# Reading an interface one substitution at a time: a minibinder on an acetyltransferase domain

The target is an N-acetyltransferase domain-containing protein from an unclassified member of the Nitrospirota; the sequence may be one domain of a longer protein. Enzymes of this kind move an acetyl group from acetyl-coenzyme A onto an amine.

Target sequence: MNIETASEQDLDRILQLQKKAFHGQAAIYNDFTLPSLTQTLDDVKKEFQFKAIYKVELDGTIIASVRCFVKDRTLHIEKLIVHPDLQNRGIGTTIMHEIEKRYSAVVDRYELSTGHKSARNLHIYHKLGYREMRQERLNDNCNLIVMEKRLDNTNPAEG

The binder is a minibinder of 89 residues, and its starting version is the first baseline.

Starting binder sequence: MEDKIKELLNKMRSEQSPDKFRELAKELMEAVKESDISSDKKSVAYHIVNQIIINSKKFDKDTWAELKDPISILYALLFKDKAFKRVSR

Modelled complex:
Amino acid sequence: MNIETASEQDLDRILQLQKKAFHGQAAIYNDFTLPSLTQTLDDVKKEFQFKAIYKVELDGTIIASVRCFVKDRTLHIEKLIVHPDLQNRGIGTTIMHEIEKRYSAVVDRYELSTGHKSARNLHIYHKLGYREMRQERLNDNCNLIVMEKRLDNTNPAEG
Amino acid sequence: MEDKIKELLNKMRSEQSPDKFRELAKELMEAVKESDISSDKKSVAYHIVNQIIINSKKFDKDTWAELKDPISILYALLFKDKAFKRVSR
């Protein structure tokens, strides 16, 4: 499975995949105005200027994507998406492992958020070693659970 | 090619002009692209260099200090694992 950097020509296809992948979330939260569903191509192009966007293709079709950026020695991971028909096959976990590995030399921790009712996502991230830091209100229907995973890149005696 | 990358990183650490710093960062991007560094390391390096370029557009002394740490991290990413087998580009 090849996890590749997206180019500008990939962004529209990634946005379409995002809308498919988040459609079920809108039903869970009873909110079809979630930012992931209302994001425009111009919005994604602005993110692309400073975020890394990665893709996975199968037979020329983009089936998964993730976005990230580095700030204060933290990798912020966003928009992990897998095509609805290919979920529950370990693709998301494989992407997370690879991205964490690629950035392990440049960060001290990873940070992400997911909706408070997104039980499958919460389970996956707990299994990957993430723990809850805090909860933030997104809107009346959705809270975000902010999760982190710290790397042991320092001398063990220093902790 | 590694010598050029090291040279560019060293120049960037001492550069005081934001415009010259950005030109060095663009040269670094191209040198990494042409190197035989693994594609995984290249993708991370591109990402970090691009963030440096964007952040340098908001020049002030606090932003300038924040740019030095990523340069050291890039050096560590690219050169400290030389014992590993080189991956073709």

Every structure here is a computer prediction, and each verdict on binding comes from scoring the predicted interface, not from an experiment.

The target site combines several surfaces. Strand residues Ala52, Tyr54, Cys68, Phe69, Val70 and Lys71 lie beside helix residues Gln49, Phe50, Glu98, Arg102 and Tyr103, with Arg73, Ala105 and Val106 in nearby loops. It therefore offers greasy and aromatic patches, exposed backbone polar groups and a good deal of charge.

Helix 3 of the binder supplies most of the starting contacts. Asp40 forms a salt bridge with target Arg102, though target Glu98, also negative, is close by. Val44 rests against Arg102 and Tyr103. His47 nestles among Ala52, Cys68, Phe69 and Tyr103, and its side chain hydrogen-bonds to Tyr103 and to the backbone of Cys68. The side chains of Asn50 and Gln51 hydrogen-bond to the backbones of Gln49 and Val70, and Ile54 covers Phe50. From helix 4, Ile73 touches Arg73 and Val106, and Leu77 also reaches Val106.

## Step 1: Ser43Glu

Ser43Glu is predicted to bind worse than the starting design, so the baseline is unchanged. Ser43, on helix 3, is a small polar residue with only light contact to target Thr5, Tyr54 and Arg102. Glutamate is larger and negatively charged. Arg102 might seem a natural partner for it, but the model gives no trustworthy placement of the variant, so no new contact can be read. One possible reason is that the extra bulk fits poorly at this close spot.

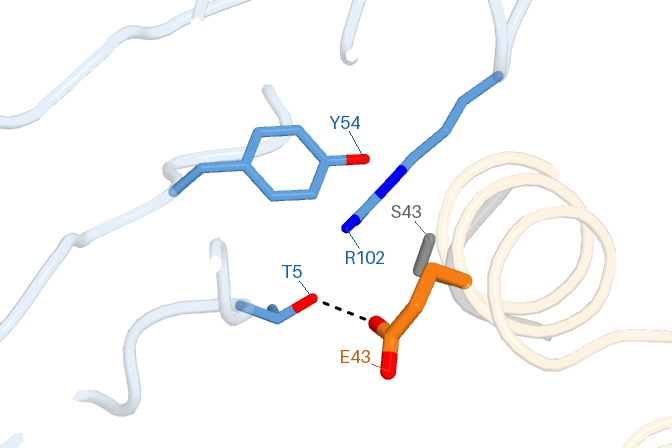
Ser43Glu near target Thr5, Tyr54 and Arg102, with the old side chain in gray, the new one in orange and the target's residues in blue. Only one of the repeated predictions is pictured each time, with dashes for its possible hydrogen bonds; the text goes by what most predictions agree on, which may be fewer bonds.

## Step 2: His47Met

With His47Met, the modelled interface deteriorates, and the baseline stays as it is. His47 sits mid-helix, touching Ala52, Cys68, Phe69 and Tyr103 while making hydrogen bonds to Tyr103 and the Cys68 backbone. Methionine can fill space among greasy neighbours, but its side chain is a poor substitute for histidine's in hydrogen bonding. The loss of those polar contacts probably contributes, although the variant's own pose is too uncertain to confirm it.

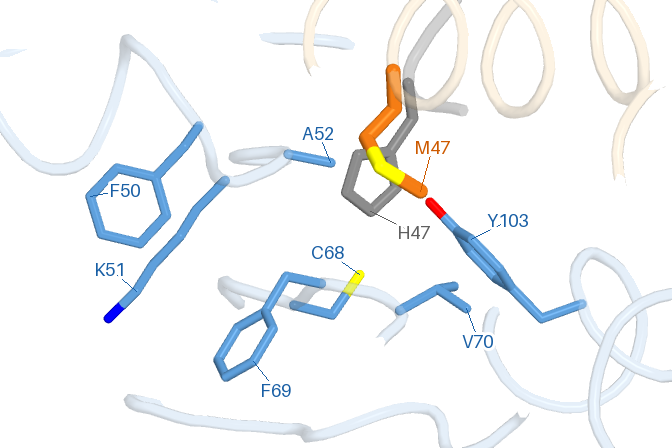
His47Met among target residues Ala52, Cys68, Phe69 and Tyr103.

## Step 3: Gln51Glu

Gln51Glu makes the modelled interaction much weaker, and the baseline is kept. The two side chains are nearly the same size, which makes this a clean comparison. In the baseline, the Gln51 side chain hydrogen-bonds to the backbone of target Val70. Glutamate exchanges the neutral amide for a negatively charged carboxylate, which can no longer donate a hydrogen bond. The likely reading is that this spot suits a neutral amide and not a charge, but the variant has no reliable pose to examine.

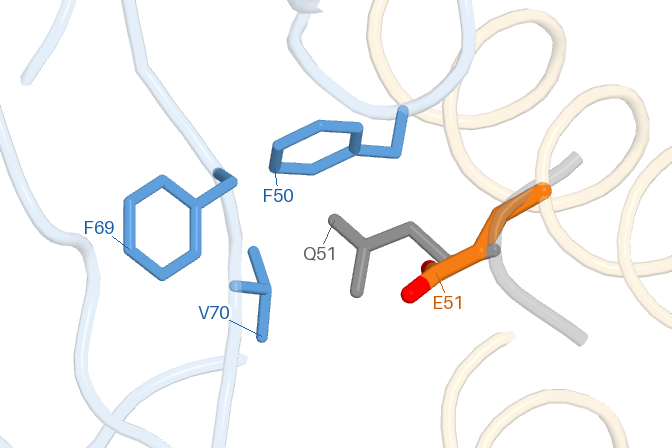
Gln51Glu beside target Phe50, Phe69 and Val70.

## Step 4: Asp40Glu, His47Leu and Gln51Phe

Asp40Glu, His47Leu and Gln51Phe are made together, and the combination is far inferior to the baseline by the score. It is not carried forward. Asp40Glu keeps the negative charge near Arg102 on a longer side chain. The other two substitutions remove polar side chains that hydrogen-bond to Tyr103 and to the backbones of Cys68 and Val70, leaving purely hydrophobic ones. Losing that polar pairing may well matter, but the step cannot divide the blame among the three, and the complex is not placed with confidence.

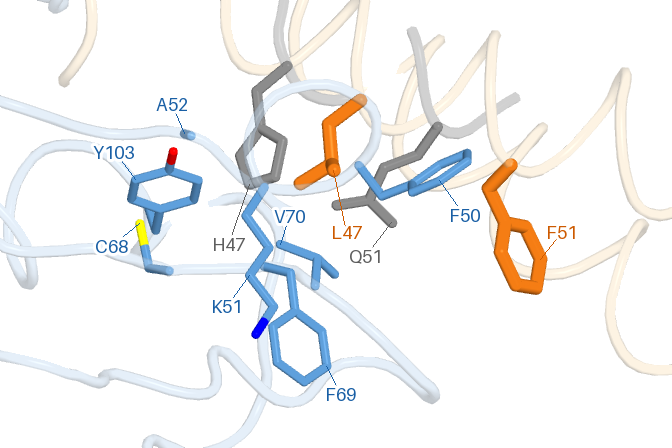
His47Leu and Gln51Phe near target Ala52, Cys68, Phe69, Val70 and Tyr103.

## Step 5: Ser43Asn, Val44Pro and Ile54Asn

This step joins Ser43Asn, Val44Pro and Ile54Asn, all on helix 3. The set is predicted to bind much worse, and the baseline stands. Val44 lies against Arg102 and Tyr103, and Ile54 against Phe50, so two hydrophobic contacts are altered at once. Proline also tends to disrupt a helix, while asparagine is a polar replacement for isoleucine beside an aromatic ring. Any of these could contribute; with no dependable pose, none can be singled out.

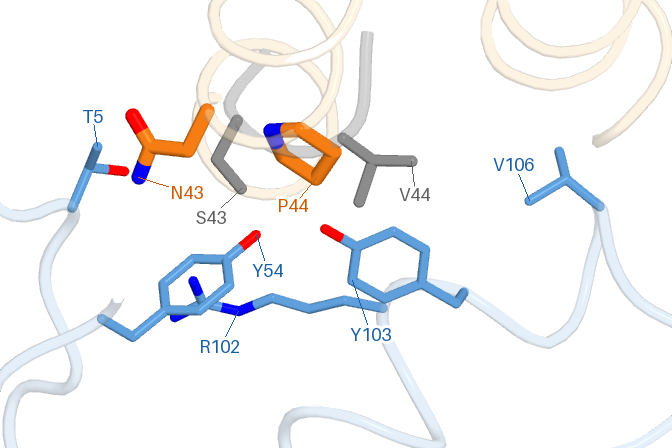
Ser43Asn and Val44Pro near target Thr5, Tyr54, Arg102 and Tyr103.

## Step 6: Leu77Lys

Leu77Lys weakens the modelled interaction, leaving the baseline in place. Leu77, on helix 4, contacts target Val106, a small hydrophobic side chain in a loop. Lysine has a long chain but ends in a positive charge, which gains nothing from valine and is costly to bury. That mismatch is a plausible cause, though the prediction does not show where the lysine settles.

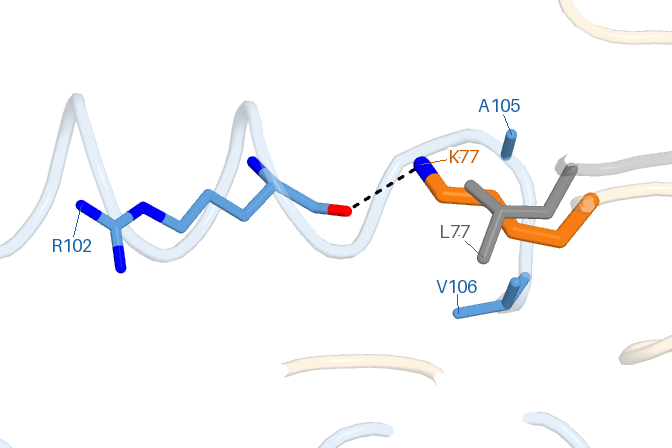
Leu77Lys near target Arg102, Ala105 and Val106.

## Step 7: Leu77Ile

Leu77Ile, at the same position, is also inferior to the baseline by the score and is not kept. Here the side chain stays hydrophobic and has the same number of atoms; only its branching differs. Polarity therefore cannot be the explanation. Shape may be: leucine could fit against Val106 better than isoleucine does, but the variant lacks a clear pose that would show it.

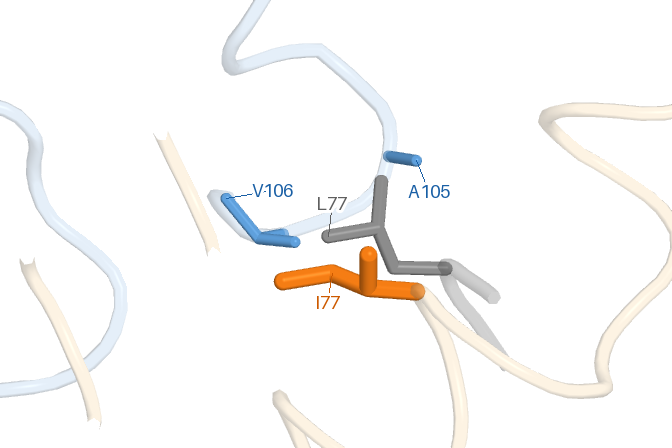
Leu77Ile near target Ala105 and Val106.

## Step 8: Ile73Leu

Ile73Leu improves the modelled interface, and it becomes part of the new baseline. Position 73 lies one helical turn before Leu77 on helix 4. Isoleucine touches target Arg73 and Val106, and leucine touches the same two residues. The contact list therefore does not explain the gain. A better fit of leucine's shape is possible, but it remains a guess.

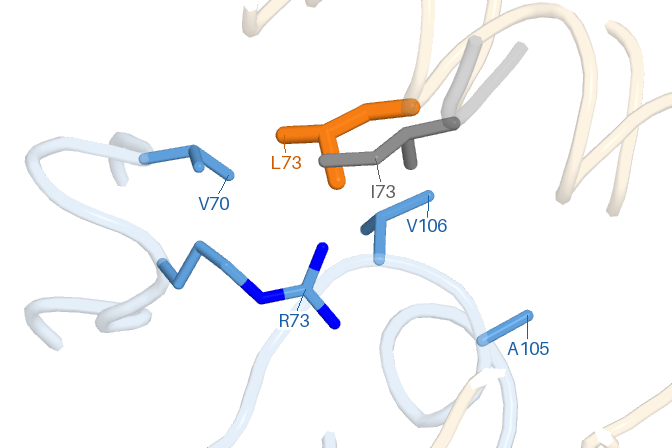
Ile73Leu near target Val70, Arg73, Ala105 and Val106.

## Step 9: Ile54Tyr

Added to that baseline, Ile54Tyr is predicted to bind better still, so it is carried forward as well. Residue 54 is toward the end of helix 3, where isoleucine covers target Gln49 and Phe50. Tyrosine meets the same pair. Its larger aromatic ring suits Phe50 and may offer more surface to it, which is a reasonable inference for the gain. The whole binder also shifts somewhat in the model, so the local contact may not be the full story.

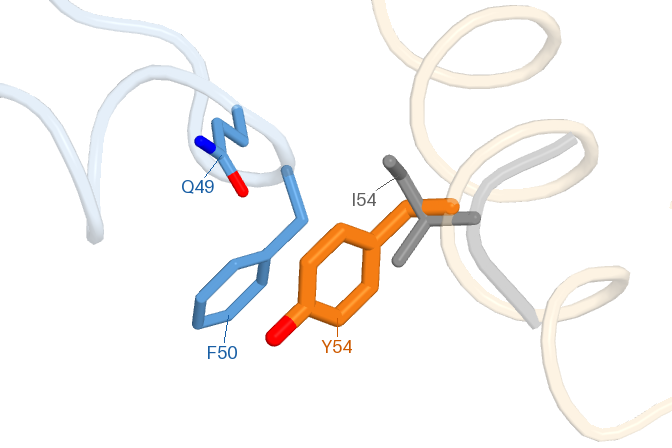
Ile54Tyr against target Gln49 and Phe50.

## Step 10: Arg86Asn

Arg86Asn leaves the predicted binding about where it was, and the baseline, now holding Leu73 and Tyr54, does not change. Arg86 is in a loop near the binder's C-terminal end and has no lasting contact with the target. Asparagine has none either. Removing a positive charge here appears to cost little, presumably because nothing on the target depends on it, even though the pose moves.

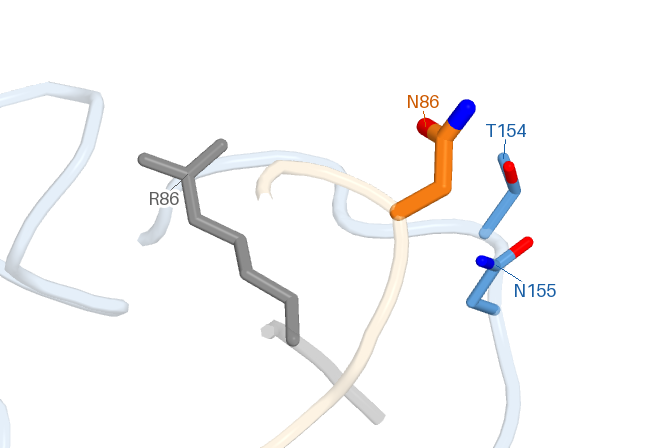
Arg86Asn in the region of target Thr154 and Asn155, with the old binder laid onto the new pose.

## Step 11: Ile48Leu

For Ile48Leu the score shows no real difference, so the baseline keeps isoleucine. Residue 48 is on helix 3, and its isoleucine touches target Val106. Leucine turns up against target Val70 instead, while the binder's Ser43 gains contact with Tyr54. One valine contact is traded for another, both hydrophobic, which fits the near-even result.

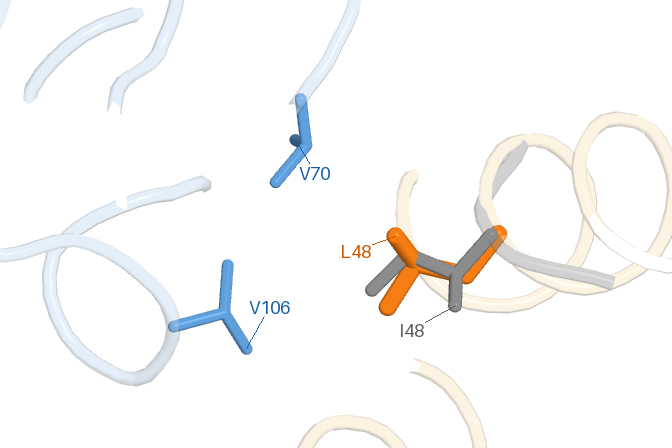
Ile48Leu near target Val70 and Val106.

## Step 12: Arg86Glu

Arg86Glu also scores about level with the baseline and is not adopted. This is a harsher test of position 86 than asparagine, since it reverses the charge instead of removing it. Again neither the old nor the new side chain holds a steady target contact, and again the pose shifts. The simplest inference is that this residue lies outside the working interface.

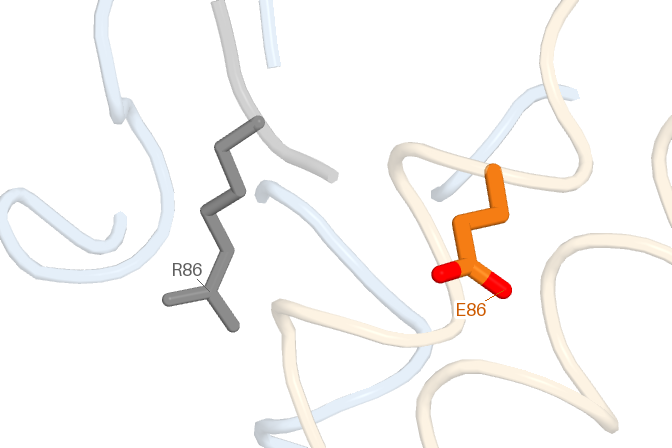
Arg86Glu, with the old binder laid onto the new pose and no target residue close enough to be drawn.

## Step 13: Val44Ala

Val44Ala causes a large deterioration in the modelled interface, and the baseline is retained. Val44 rests against target Arg102 and Tyr103. Alanine is still nonpolar and comfortable in a helix, but it is smaller and fills less of the space beside those two large side chains. Because this is a lone substitution, the loss belongs to position 44. Missing bulk is the likely reason, though the variant gives no firm pose.

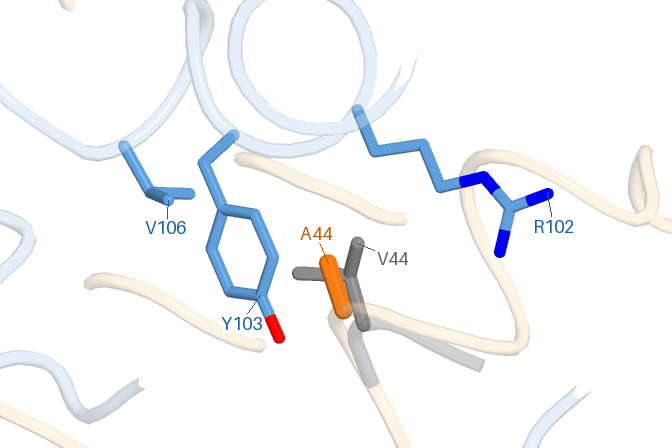
Val44Ala near target Arg102, Tyr103 and Val106.

## Step 14: Val44Ile, Asp81Ser and Lys85Tyr

Val44Ile, Asp81Ser and Lys85Tyr arrive together, and the modelled interaction becomes far weaker, so the baseline remains. Val44Ile adds bulk beside Arg102 and Tyr103. Asp81 is in a loop without steady target contact, and Lys85, also in a loop, only grazes Ala105. An oversized residue at 44 would be one explanation, but the other two changes were never tried alone, and the contacts of the variant cannot be trusted.

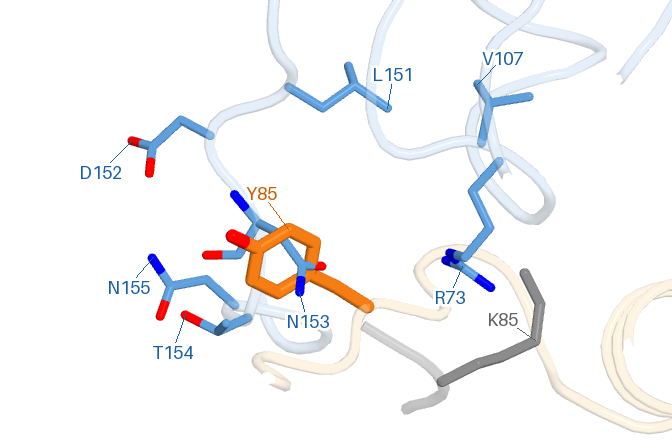
Lys85Tyr near target Arg73, Val107 and the stretch from Leu151 to Asn155, with the variant laid onto the earlier design's pose.

## Step 15: Ser43Pro

Ser43Pro comes out roughly equal to the baseline, which therefore stays. In the current pose Ser43 hydrogen-bonds to target Arg102; proline has no side-chain group to do so and only skims Thr5 and Tyr54. The binder shifts, and Asp40 loses its contacts with Arg102, including the salt bridge, along with its closeness to Glu98. Asn50 meanwhile gains a side-chain hydrogen bond to the backbone of Gln49. Gains and losses may offset one another, but the contacts alone do not prove it.

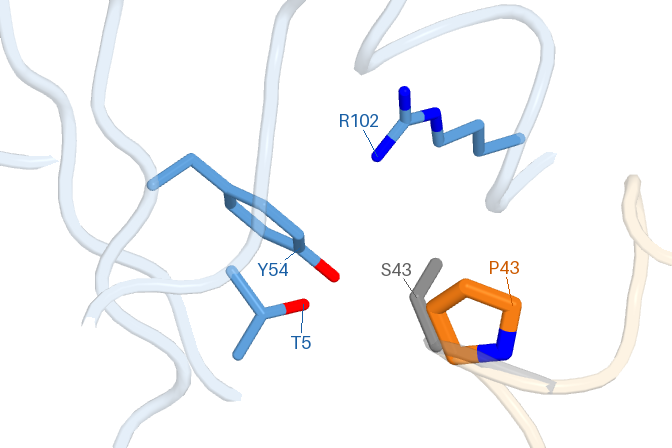
Ser43Pro near target Thr5, Tyr54 and Arg102.

## Step 16: Lys61Pro

Lys61Pro makes little difference to the predicted binding, and the baseline is not replaced. Lys61 is on helix 4 and has no steady contact with the target; neither does the proline. The pose moves, yet the score hardly responds. As at position 86, distance from the target is the likely reason.

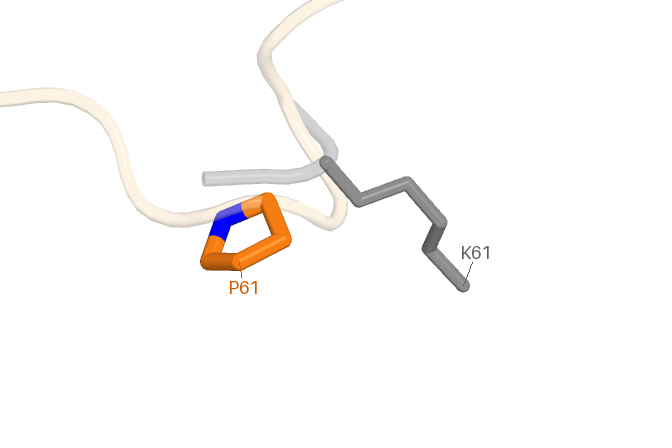
Lys61Pro, with the old binder laid onto the new pose and no target residue close enough to be drawn.

## Step 17: Asp40Glu, Asp69Glu and Pro70Leu

Asp40Glu, Asp69Glu and Pro70Leu are made together, and the trio is superior to the baseline by the score, so all three are carried forward. Glu40 still lies against target Arg102 and near Glu98, but the salt bridge seen with Asp40 is no longer listed. Residue 69 only brushes target Arg73 before and after, and residue 70 has no steady contact in either form. Elsewhere, the binder's Glu66 gains a salt bridge with target Lys71, while Ile48 loses Val106. The new opposite-charge pair may help, but the gain cannot be assigned to any one substitution.

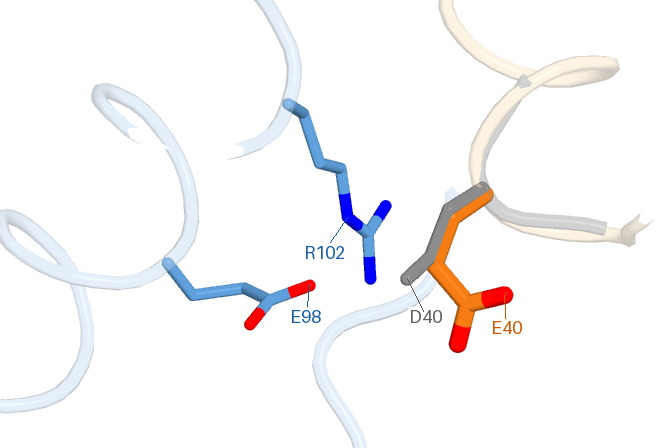
Asp40Glu near target Glu98 and Arg102.

## The final design

The overall best is the design from step 17. It carries Ile73Leu, Ile54Tyr, Asp40Glu, Asp69Glu and Pro70Leu, and it is predicted to bind far better than the starting binder, with a confidently modelled interface.

Final binder sequence: MEDKIKELLNKMRSEQSPDKFRELAKELMEAVKESDISSEKKSVAYHIVNQIIYNSKKFDKDTWAELKELISLLYALLFKDKAFKRVSR

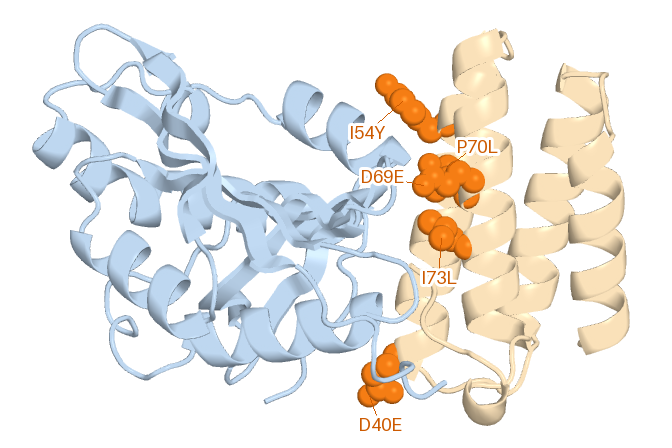
The whole final complex, with the target in pale blue, the binder in pale orange and the side chains that differ from the start as orange spheres.

## What this target wants from a binder

The predictions favor a helix that pairs snug hydrophobic contact with a few well-placed polar groups. At its centre, position 47 favors histidine, which can touch Ala52, Cys68, Phe69 and Tyr103 while hydrogen-bonding; methionine is predicted to be worse, and leucine appears only in a failing combination. Position 51 favors glutamine's neutral amide facing the Val70 backbone. Glutamate there is strongly disfavored, and phenylalanine is tested only alongside other changes.

Position 44 favors valine against Arg102 and Tyr103. Alanine alone is much worse; proline and isoleucine fail too, but only in company. Position 54 favors a broad aromatic residue, tyrosine, over Phe50. On helix 4, leucine is preferred to isoleucine at both 73 and 77, close to Val106, and a lysine at 77 is best avoided.

Charge needs more care. Negative residues on the binder can face Arg102 and Lys71, as Glu40 and Glu66 do in the final model, but Glu98 makes the area around Arg102 less simple, and glutamate at 43 is disfavored. The benefit of Glu40 itself is unproven, since it improves the prediction only with two other substitutions. Positions 61 and 86, away from the target, tolerate the changes tried, so they offer little leverage over predicted binding.